Substitutions in an antibody against a Gluconobacter helix-turn-helix regulator

The target is a helix-turn-helix transcriptional regulator from Gluconobacter, or possibly one domain of it. Its sequence is: MGEALEQLLTAQEVADKLRTTPSNLYRKIKAGKFPAPIQLSIRCVRWRESDVVEWLNNLPTSVPSEADLELA

The binder is an antibody Fv with a heavy chain (HC) and a light chain (LC), starting as: VH: QVQLVQSGAEVKKPGSSVKVSCKASGGNFDDYIIHWVRQAPGQGLEWMGGILPIFDRTDYNQRFKGRVTITADESTSTAYMELSSLRSEDTAVYYCARDDDITEYEHGFDYWGQGTLVTVSS VL: DIVMTQTPLSLSVTPGQPASISCRSSQSLLGSDGNNLLHWYLQKPGQSPQLLIYFASNRYSGVPDRFSGSGSGTDFTLKISRVEAEDVGVYYCMQTFTITITFGQGTKLEIK

Predicted complex (target, then binder):
């Protein structure tokens, strides 16, 4: 079947989807905890939607480990 | 309250370099762009370039490429502009200015430094 | 580079009268989000530039409502409904549509 065009997202669009702020996203990127954007210029950063979705799909669930349960 | 404070006036000889500093207070230094704009005596405004500190990304006006270097030190919230191979026509007031937000909600350059006069004379 | 052309380059106005300044760009400044990436500044004598209008028509915080901006695409106008003595200075339009940011030549406003 046909392929949809890859959507590029602004920092605000990403933040809205994740219910956070652009500043928080930038902090995560600096910490290595979120995909780096495509840097088109100092005034233009974008994310591929697929990169954001991949990041979300690879997040661990908050399930206590056996070690965590033993510490409780 | 955002404030941009620049280093003091400088007198330079042709062929030398000058480095102007711009210390920011208020807000998150990493999150906004610092631009450099100059104004020769009696003339208009000319954009030189800018830096986005969080990604260490710079863009330059091609008229200055090769002579301008813009850097930032996040630990001191300070941006720097260095202009090399100075000529008499580089005599100008040099401003730093903040681009409010890189999130597409920018409001133009909302805060400006006080300006730094650089005089190039033999 | 986008060329920004201001008219007039000089303006002498009686206090209390209106003033109008035009800015034309060599190409459209209308962004994909529907915002015109055109901004207006005032540089009062001996001072740094100060932001008046962003996105063609939005007044920046603290700017008196006698200042208004309009236009879209390539043609933009700054209006002052009643000029006051404190409005003296040089007005610049600035575009942020392209990577290389450019300003108009400036319009000097004087009181006569």
């Amino acid at each position: 079947m046909g392929e949809a065009l890859e959507q590029l997202l602004t920092a605000q669009e990403v933040a809205d989807k994740l219910r956070t702020t652009p500043s928080n996203l930038y902090r995560k990127i600096k910490a290595g905890k979120f995909p780096a954007p495509i840097q088109l210029s100092i005034r233009c950063v974008r994310w591929r939607e697929s990169d954001v979705v991949e990041w979300l799909n690879n997040l661990p669930t908050s399930v206590p480990s056996e070690a965590d349960l033993e510490l409780a | 309250q955002v404030q941009l404070v620049q280093s003091g006036a400088e007198v330079k000889k042709p062929g030398s370099s000058v480095k102007v500093s711009c210390k920011a207070s208020g807000g998150n230094f990493d999150d906004y762009i610092i631009h450099w704009v100059r104004q020769a005596p009696g003339q208009g405004l000319e954009w030189m370039g800018g830096i986005l500190p969080i990604f260490d990304r710079t863009d330059y006006n091609q008229r200055f490429k090769g002579r301008v270097t813009i850097t930032a030190d996040e630990s001191t919230s300070t941006a720097y502009m260095e202009l090399s191979s100075l000529r008499s026509e580089d005599t100008a007031v040099y401003y730093c200015a903040r681009d409010d937000d890189i999130t597409e909600y920018e409001h133009g350059f909302d805060y400006w430094g006080q300006g730094t006069l650089v005089t190039v004379s033999s | 580079d986008i060329v920004m052309t201001q008219t007039p380059l000089s303006l002498s106005v009686t206090p209390g009268q209106p003033a109008s300044i035009s800015c034309r760009s060599s190409q459209s400044l209308l962004g994909s989000d529907g915002n015109n990436l055109l901004h207006w500044y005032l540089q009062k004598p001996g001072q740094s530039p100060q932001l008046l209008i962003y996105f063609a028509s939005n007044r920046y915080s603290g700017v008196p409502d006698r200042f208004s901006g309009s236009g879209s695409g390539t043609d933009f106008t700054l209006k002052i409904s009643r000029v006051e003595a404190e409005d003296v200075g040089v007005y610049y339009c600035m575009q942020t549509f392209t990577i290389t940011i450019t300003f108009g030549q400036g319009t000097k406003l004087e009181i006569k």

The target site includes helical residues such as Pro22, Ser23, Tyr26 and Lys30, strand residues such as Gln39, Ser41 and Val45, and loop residues such as Ile42 and Arg43. Binder residues are marked HC or LC, and unmarked residues belong to the target. Numbering runs sequentially along each chain.

All structures and effects here are computed by modelling and rating the interface, and none is measured. Each round alters the baseline, the best design so far.

1. Problem: The starting design has no reliable pose, so its contacts are unknown. What follows from changing HC threonine 58 to leucine in CDR-H2 and HC aspartate 99 to glutamate in CDR-H3? Solution: Predicted binding stays about the same, and neither substitution is kept. The pose remains uncertain, leaving no contacts to interpret.

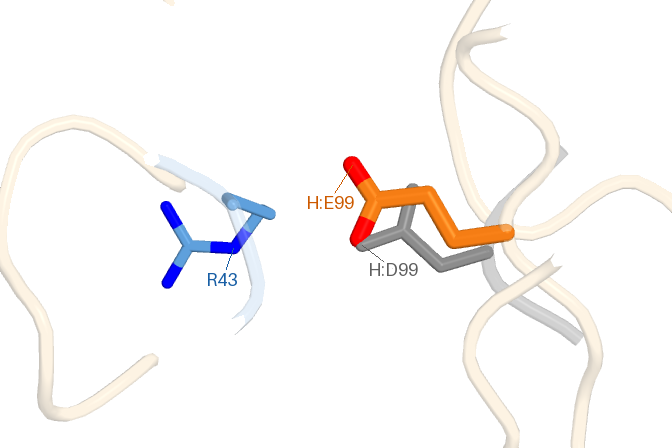
HC aspartate 99 to glutamate is shown near Arg43, with the old side chain gray, the new one orange and the target blue. Throughout, dashed lines are the polar contacts of just the one model drawn; some don't hold up in repeat predictions, and the text doesn't count them.

2. Problem: HC Gly50, in CDR-H2, likewise has no assignable contacts. How does HC glycine 50 to methionine fare? Solution: It is predicted to impair binding and is dropped. Neither version settles convincingly on the target, so the structures offer no explanation.

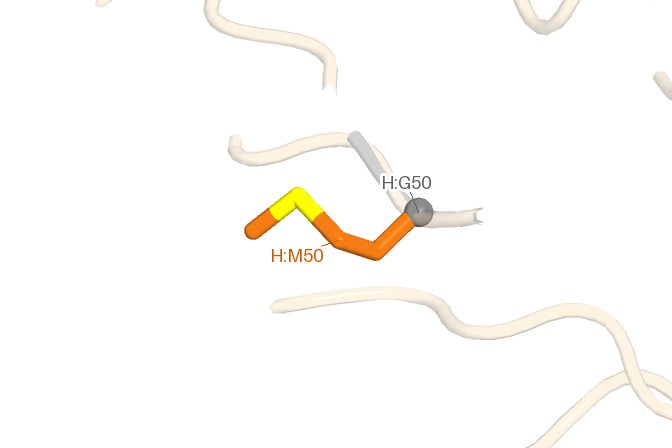
HC glycine 50 to methionine is shown with the old binder laid onto the new pose.

3. Problem: HC Asp101 lies in CDR-H3, its partners also unknown. What does HC aspartate 101 to alanine do? Solution: This substitution is predicted to improve binding greatly, and it enters the baseline. The antibody now takes a definite pose, with HC Ala101 against Arg43. An acid might seem the natural partner for arginine, but a small methyl group probably fits here without the cost of burying a carboxylate.

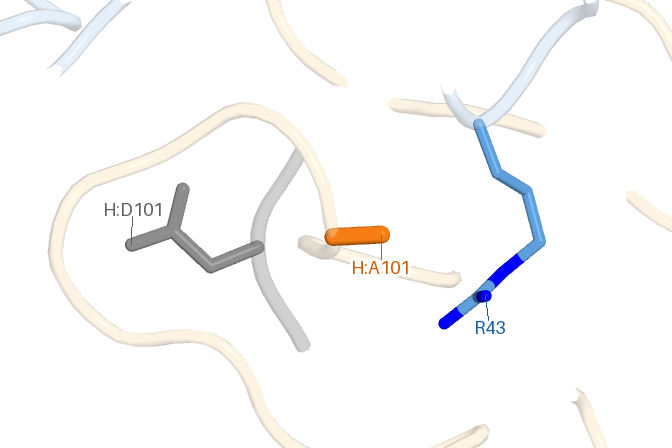
HC aspartate 101 to alanine is shown beside Arg43.

4. Problem: HC Phe55, in CDR-H2, nestles among Tyr26, Ile29, Pro37, Gln39 and Val45. What is the effect of HC phenylalanine 55 to asparagine? Solution: The change is predicted to impair binding severely, so phenylalanine stays. No dependable pose remains. A short, polar amide presumably cannot fill this largely nonpolar patch as the ring does.

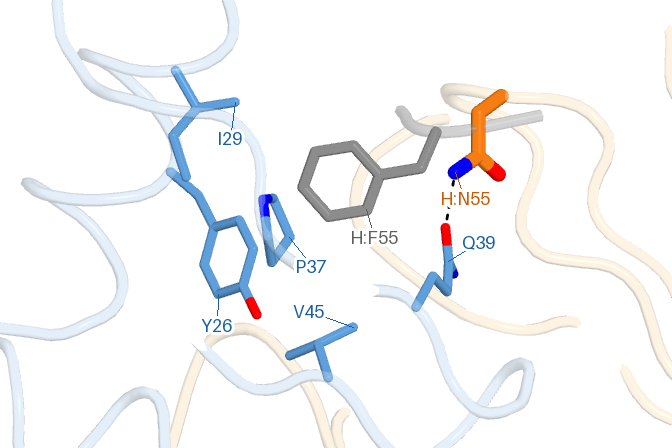
HC phenylalanine 55 to asparagine is shown with Tyr26, Ile29, Pro37, Gln39 and Val45.

5. Problem: HC Ala101 rests against Arg43. What comes of HC alanine 101 to leucine? Solution: Leucine is predicted to impair binding greatly and is not kept. It lies against Tyr26 instead. HC Asp31 loses contact with Tyr26, while Arg43 loses its packing with HC Ile102 and its hydrogen bond to the LC Thr96 backbone. The added bulk seems to displace neighboring contacts.

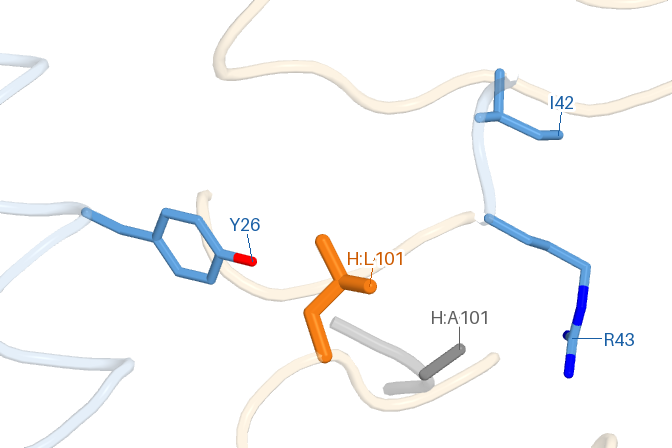
HC alanine 101 to leucine is shown with Tyr26, Ile42 and Arg43.

6. Problem: HC Gly50 now grazes Ile42. How does the baseline respond to HC glycine 50 to tryptophan? Solution: Predicted binding is sharply impaired, and glycine remains. The antibody can no longer be placed reliably, which suggests that there is no room for a large ring so near the target's loop.

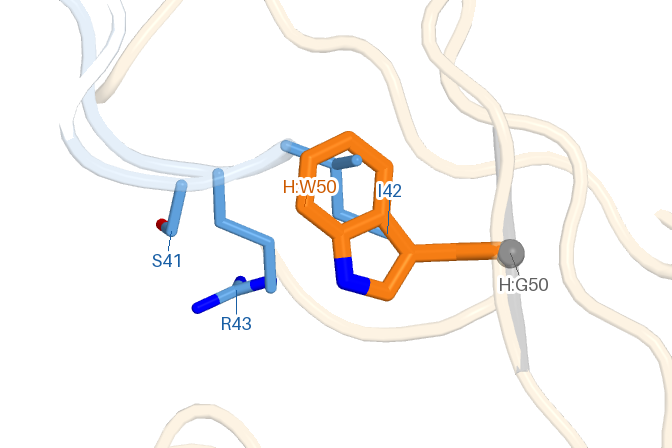
HC glycine 50 to tryptophan is laid onto the earlier pose, near Ser41, Ile42 and Arg43.

7. Problem: HC Asp59, in CDR-H2, touches Ser41 and Ile42 and hydrogen-bonds to the Ile42 backbone. What happens with HC aspartate 59 to tryptophan? Solution: The substitution is predicted to impair binding greatly and is discarded. The pose becomes uncertain. Tryptophan cannot accept a hydrogen bond as a carboxylate does, and its size may also crowd the loop.

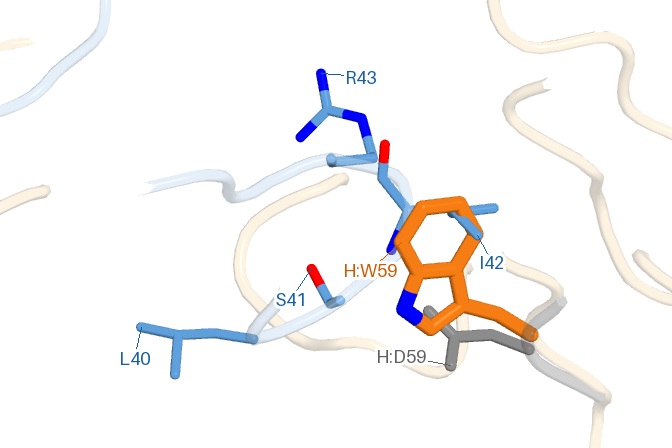
HC aspartate 59 to tryptophan is laid onto the earlier pose, near Leu40, Ser41, Ile42 and Arg43.

8. Problem: This round pairs HC alanine 101 to asparagine with HC glutamate 104 to glycine, both in CDR-H3. The alanine contacts Arg43, while the glutamate touches Thr21 and Pro22 and hydrogen-bonds to the side chain and backbone of Ser23. What results? Solution: Together they are predicted to impair binding severely, and neither is kept. HC Asn101 only brushes Arg43, and HC Gly104 only brushes Gln12. Arg43 gains a hydrogen bond to the LC Thr98 backbone but loses its salt bridge with HC Asp99 and its packing with HC Ile102 and LC Thr96. Either substitution, or both, could be responsible.

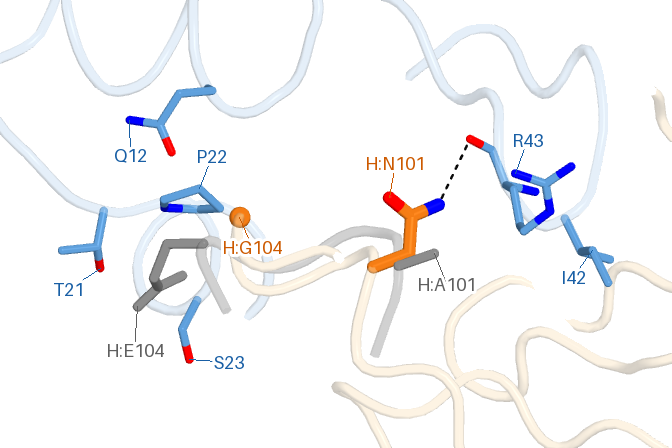
HC glutamate 104 to glycine and HC alanine 101 to asparagine are shown with Gln12, Thr21, Pro22, Ser23, Ile42 and Arg43.

9. Problem: HC glycine 50 to methionine returns, this time on a baseline where the glycine lightly touches Ile42. What is its effect here? Solution: Methionine is predicted to impair binding greatly, so the baseline holds. The defined pose disappears, as it does with tryptophan. Even a flexible side chain of this size appears to need more room than is available.

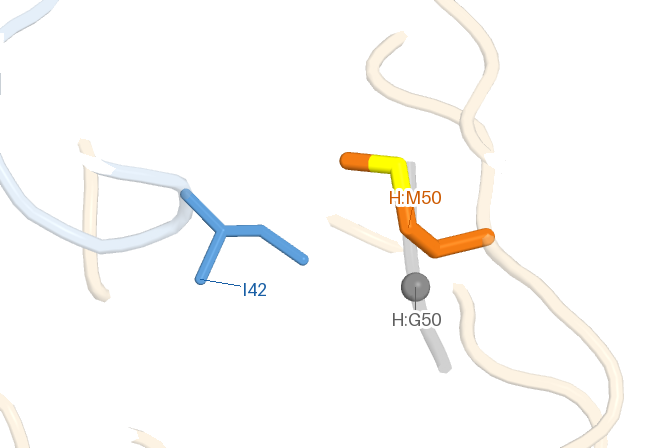
HC glycine 50 to methionine is shown beside Ile42.

10. Problem: With HC Ala101 still against Arg43, how does HC alanine 101 to isoleucine fare? Solution: Predicted binding is again heavily impaired, and alanine stays. Isoleucine makes only glancing contact with Ile42 and Arg43. Tyr26 loses its packing with HC Asp31 and its hydrogen bond to the HC Ile102 backbone, and the salt bridge between HC Glu74 and Lys30 breaks. Alanine's advantage therefore seems to depend on small size, since larger nonpolar residues do not share it.

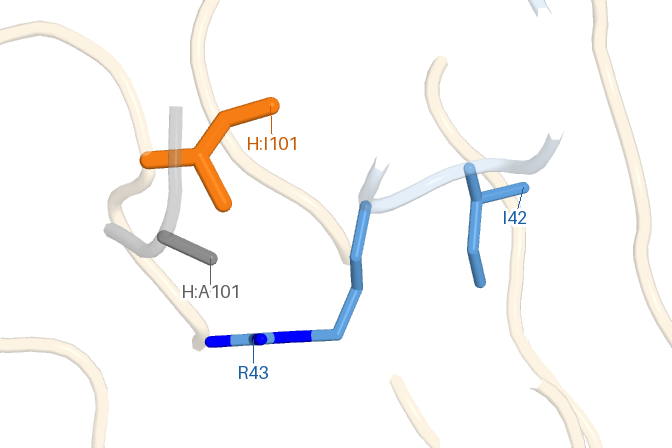
HC alanine 101 to isoleucine is shown with Ile42 and Arg43.

11. Problem: HC Glu104 contacts Thr21, Pro22 and Ser23, while LC Leu37, in CDR-L1, has no consistent target partner. What follows from HC glutamate 104 to aspartate together with LC leucine 37 to glutamate? Solution: The pair is predicted to leave binding essentially unchanged and is not adopted. LC Glu37 forms a salt bridge with Arg43, but the shorter HC Asp104 touches only Pro22, without the Ser23 hydrogen bonds. A gain and a loss may be cancelling.

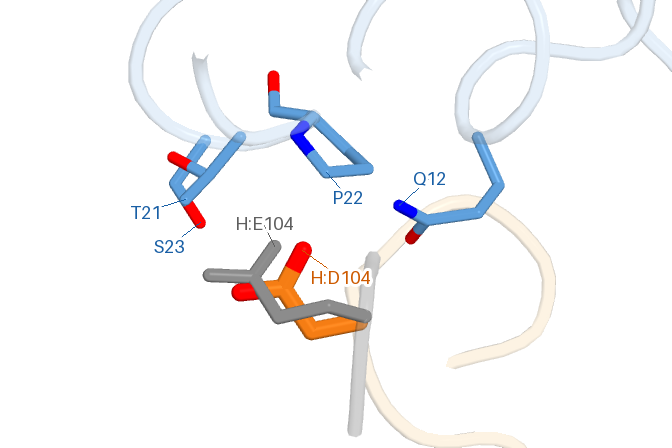
HC glutamate 104 to aspartate is shown with Gln12, Thr21, Pro22 and Ser23.

12. Problem: LC Leu37 still makes no lasting target contact. What does LC leucine 37 to glutamate do alone? Solution: It is predicted to improve binding and joins HC Ala101 in the baseline. The new carboxylate pairs with Arg43, probably complementing that positive charge from the LC side. This also suggests that HC Asp104 offsets the benefit in round 11.

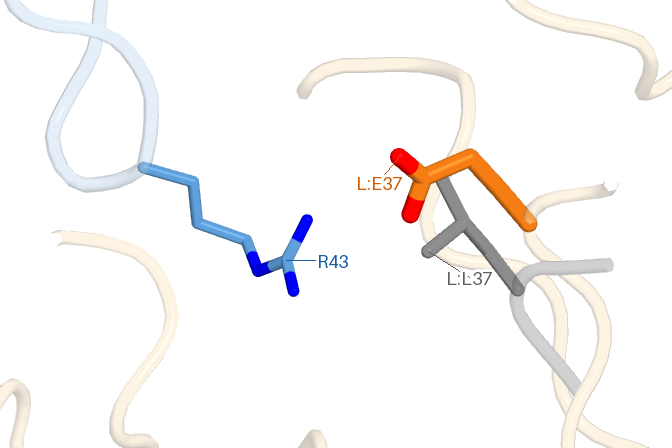
LC leucine 37 to glutamate is shown beside Arg43.

13. Problem: HC Ile102, in CDR-H3, lies against Tyr26, Arg43 and Val45, and its backbone hydrogen-bonds to Tyr26. What comes of HC isoleucine 102 to leucine? Solution: The swap is predicted to impair binding greatly and is rejected. Leucine keeps the same partners, and HC Asp31 even gains a hydrogen bond to Ser23, so the contacts do not explain the result. Isoleucine's branching next to the backbone may suit the loop's shape better.

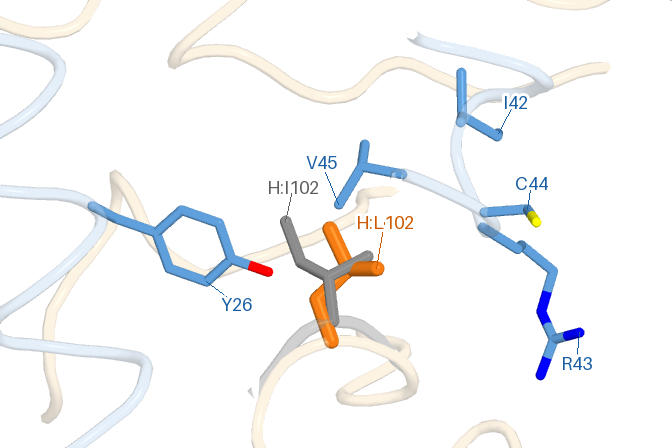
HC isoleucine 102 to leucine is shown with Tyr26, Ile42, Arg43, Cys44 and Val45.

14. Problem: HC Asp99 touches Arg43 and forms a salt bridge with it. How does HC aspartate 99 to glutamate fare on this baseline? Solution: Glutamate is predicted to impair binding severely, so aspartate stays. The salt bridge survives and HC Ile102 gains contact with Pro22. However, HC Ala101 leaves Arg43, and Tyr26 loses both its HC Asp31 contact and its hydrogen bond to the HC Ile102 backbone. The extra methylene probably shifts the loop. In round 1, there may be no settled interface for it to disturb.

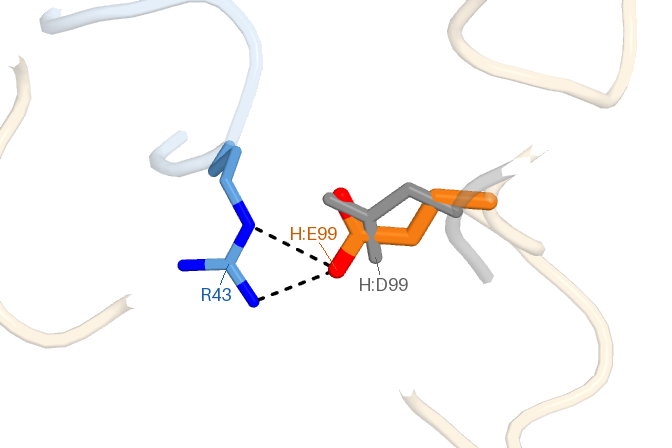
HC aspartate 99 to glutamate is shown beside Arg43.

15. Problem: HC Phe55 sits among Tyr26, Ile29, Pro37, Gln39 and Val45. What happens with HC phenylalanine 55 to tyrosine? Solution: Adding the hydroxyl is predicted to impair binding greatly, and phenylalanine is retained. No trustworthy pose emerges. Taken with the asparagine result, this suggests a snug patch that accommodates polar groups poorly.

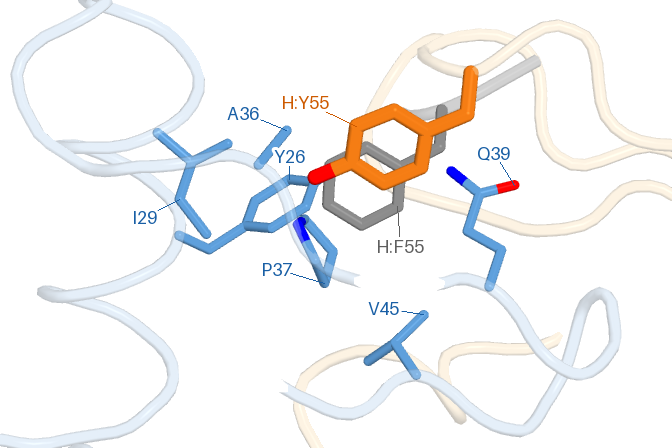
HC phenylalanine 55 to tyrosine is shown with Tyr26, Ile29, Ala36, Pro37, Gln39 and Val45.

16. Problem: In the present baseline, HC Glu104 has no persistent target contact. What is the effect of HC glutamate 104 to isoleucine? Solution: It is predicted to impair binding and is not kept. Isoleucine finds no stable partner either, so the contacts leave the cause open. Glutamate's ability to reach Ser23, seen earlier, may still matter.

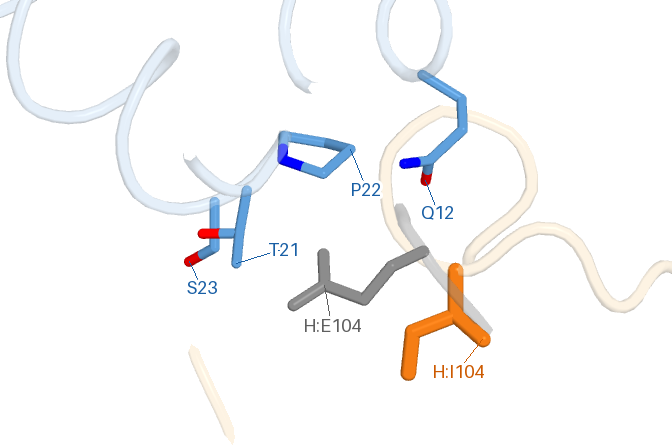
HC glutamate 104 to isoleucine is shown with Gln12, Thr21, Pro22 and Ser23.

17. Problem: Neither HC Asp56 in CDR-H2 nor HC Glu106 in CDR-H3 consistently touches the target. What follows from HC aspartate 56 to glycine with HC glutamate 106 to arginine? Solution: The pair is predicted to improve binding, and both are carried forward. Neither new residue makes a lasting contact. Elsewhere, HC Arg57 gains packing with Gln39 and HC Glu104 hydrogen-bonds to Ser23 again, while HC Asp59 loses contact with Ser41. The benefit is probably indirect, through loop shape or charge, and cannot be assigned to either substitution alone.

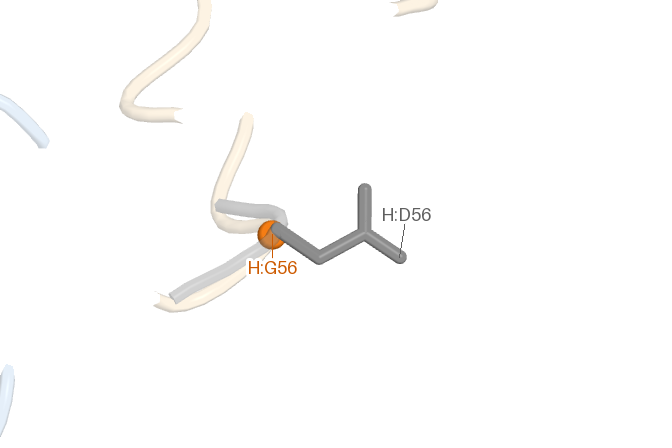
HC aspartate 56 to glycine is shown, with no target residue close enough to draw.

The best design carries HC Gly56, HC Ala101, HC Arg106 and LC Glu37. Together these are predicted to improve binding greatly over the start, with a confidently modelled interface. Its sequence is: VH: QVQLVQSGAEVKKPGSSVKVSCKASGGNFDDYIIHWVRQAPGQGLEWMGGILPIFGRTDYNQRFKGRVTITADESTSTAYMELSSLRSEDTAVYYCARDDAITEYRHGFDYWGQGTLVTVSS VL: DIVMTQTPLSLSVTPGQPASISCRSSQSLLGSDGNNELHWYLQKPGQSPQLLIYFASNRYSGVPDRFSGSGSGTDFTLKISRVEAEDVGVYYCMQTFTITITFGQGTKLEIK

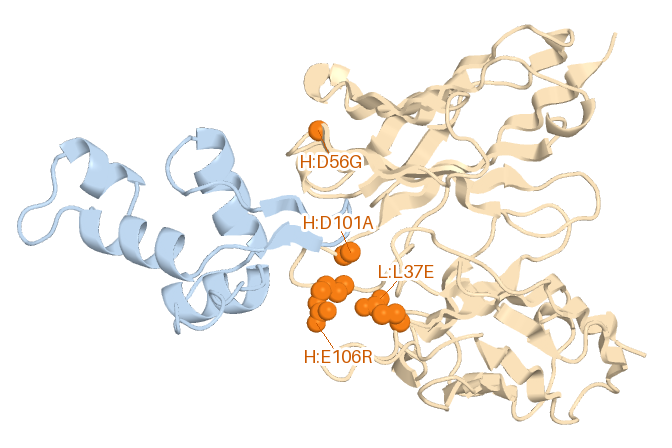
The whole final complex is shown with the target pale blue, the binder pale orange and the side chains that differ from the start as orange spheres.

The predictions favor a binder that surrounds Arg43 with closely fitted residues: a short acid at HC 99, glutamate at LC 37, a small alanine at HC 101 and isoleucine at HC 102, supported by the LC Thr96 backbone. They also favor phenylalanine at HC 55 for the nonpolar patch around Tyr26, Ile29 and Val45, aspartate at HC 59 for the Ile42 backbone, and glutamate at HC 104 within reach of Ser23. Modelled salt bridges link HC Asp30 and HC Glu74 to Lys30, and HC Asp31 to Arg27, although no round substitutes those residues.

The predictions disfavor bulk at HC 50, 59 and 101, polar groups at HC 55, and a shorter or nonpolar side chain at HC 104. Near Arg43 and Tyr26, exact shape appears to matter as much as chemical class, since even glutamate at HC 99, leucine at HC 102 and tyrosine at HC 55 are each predicted to impair binding greatly.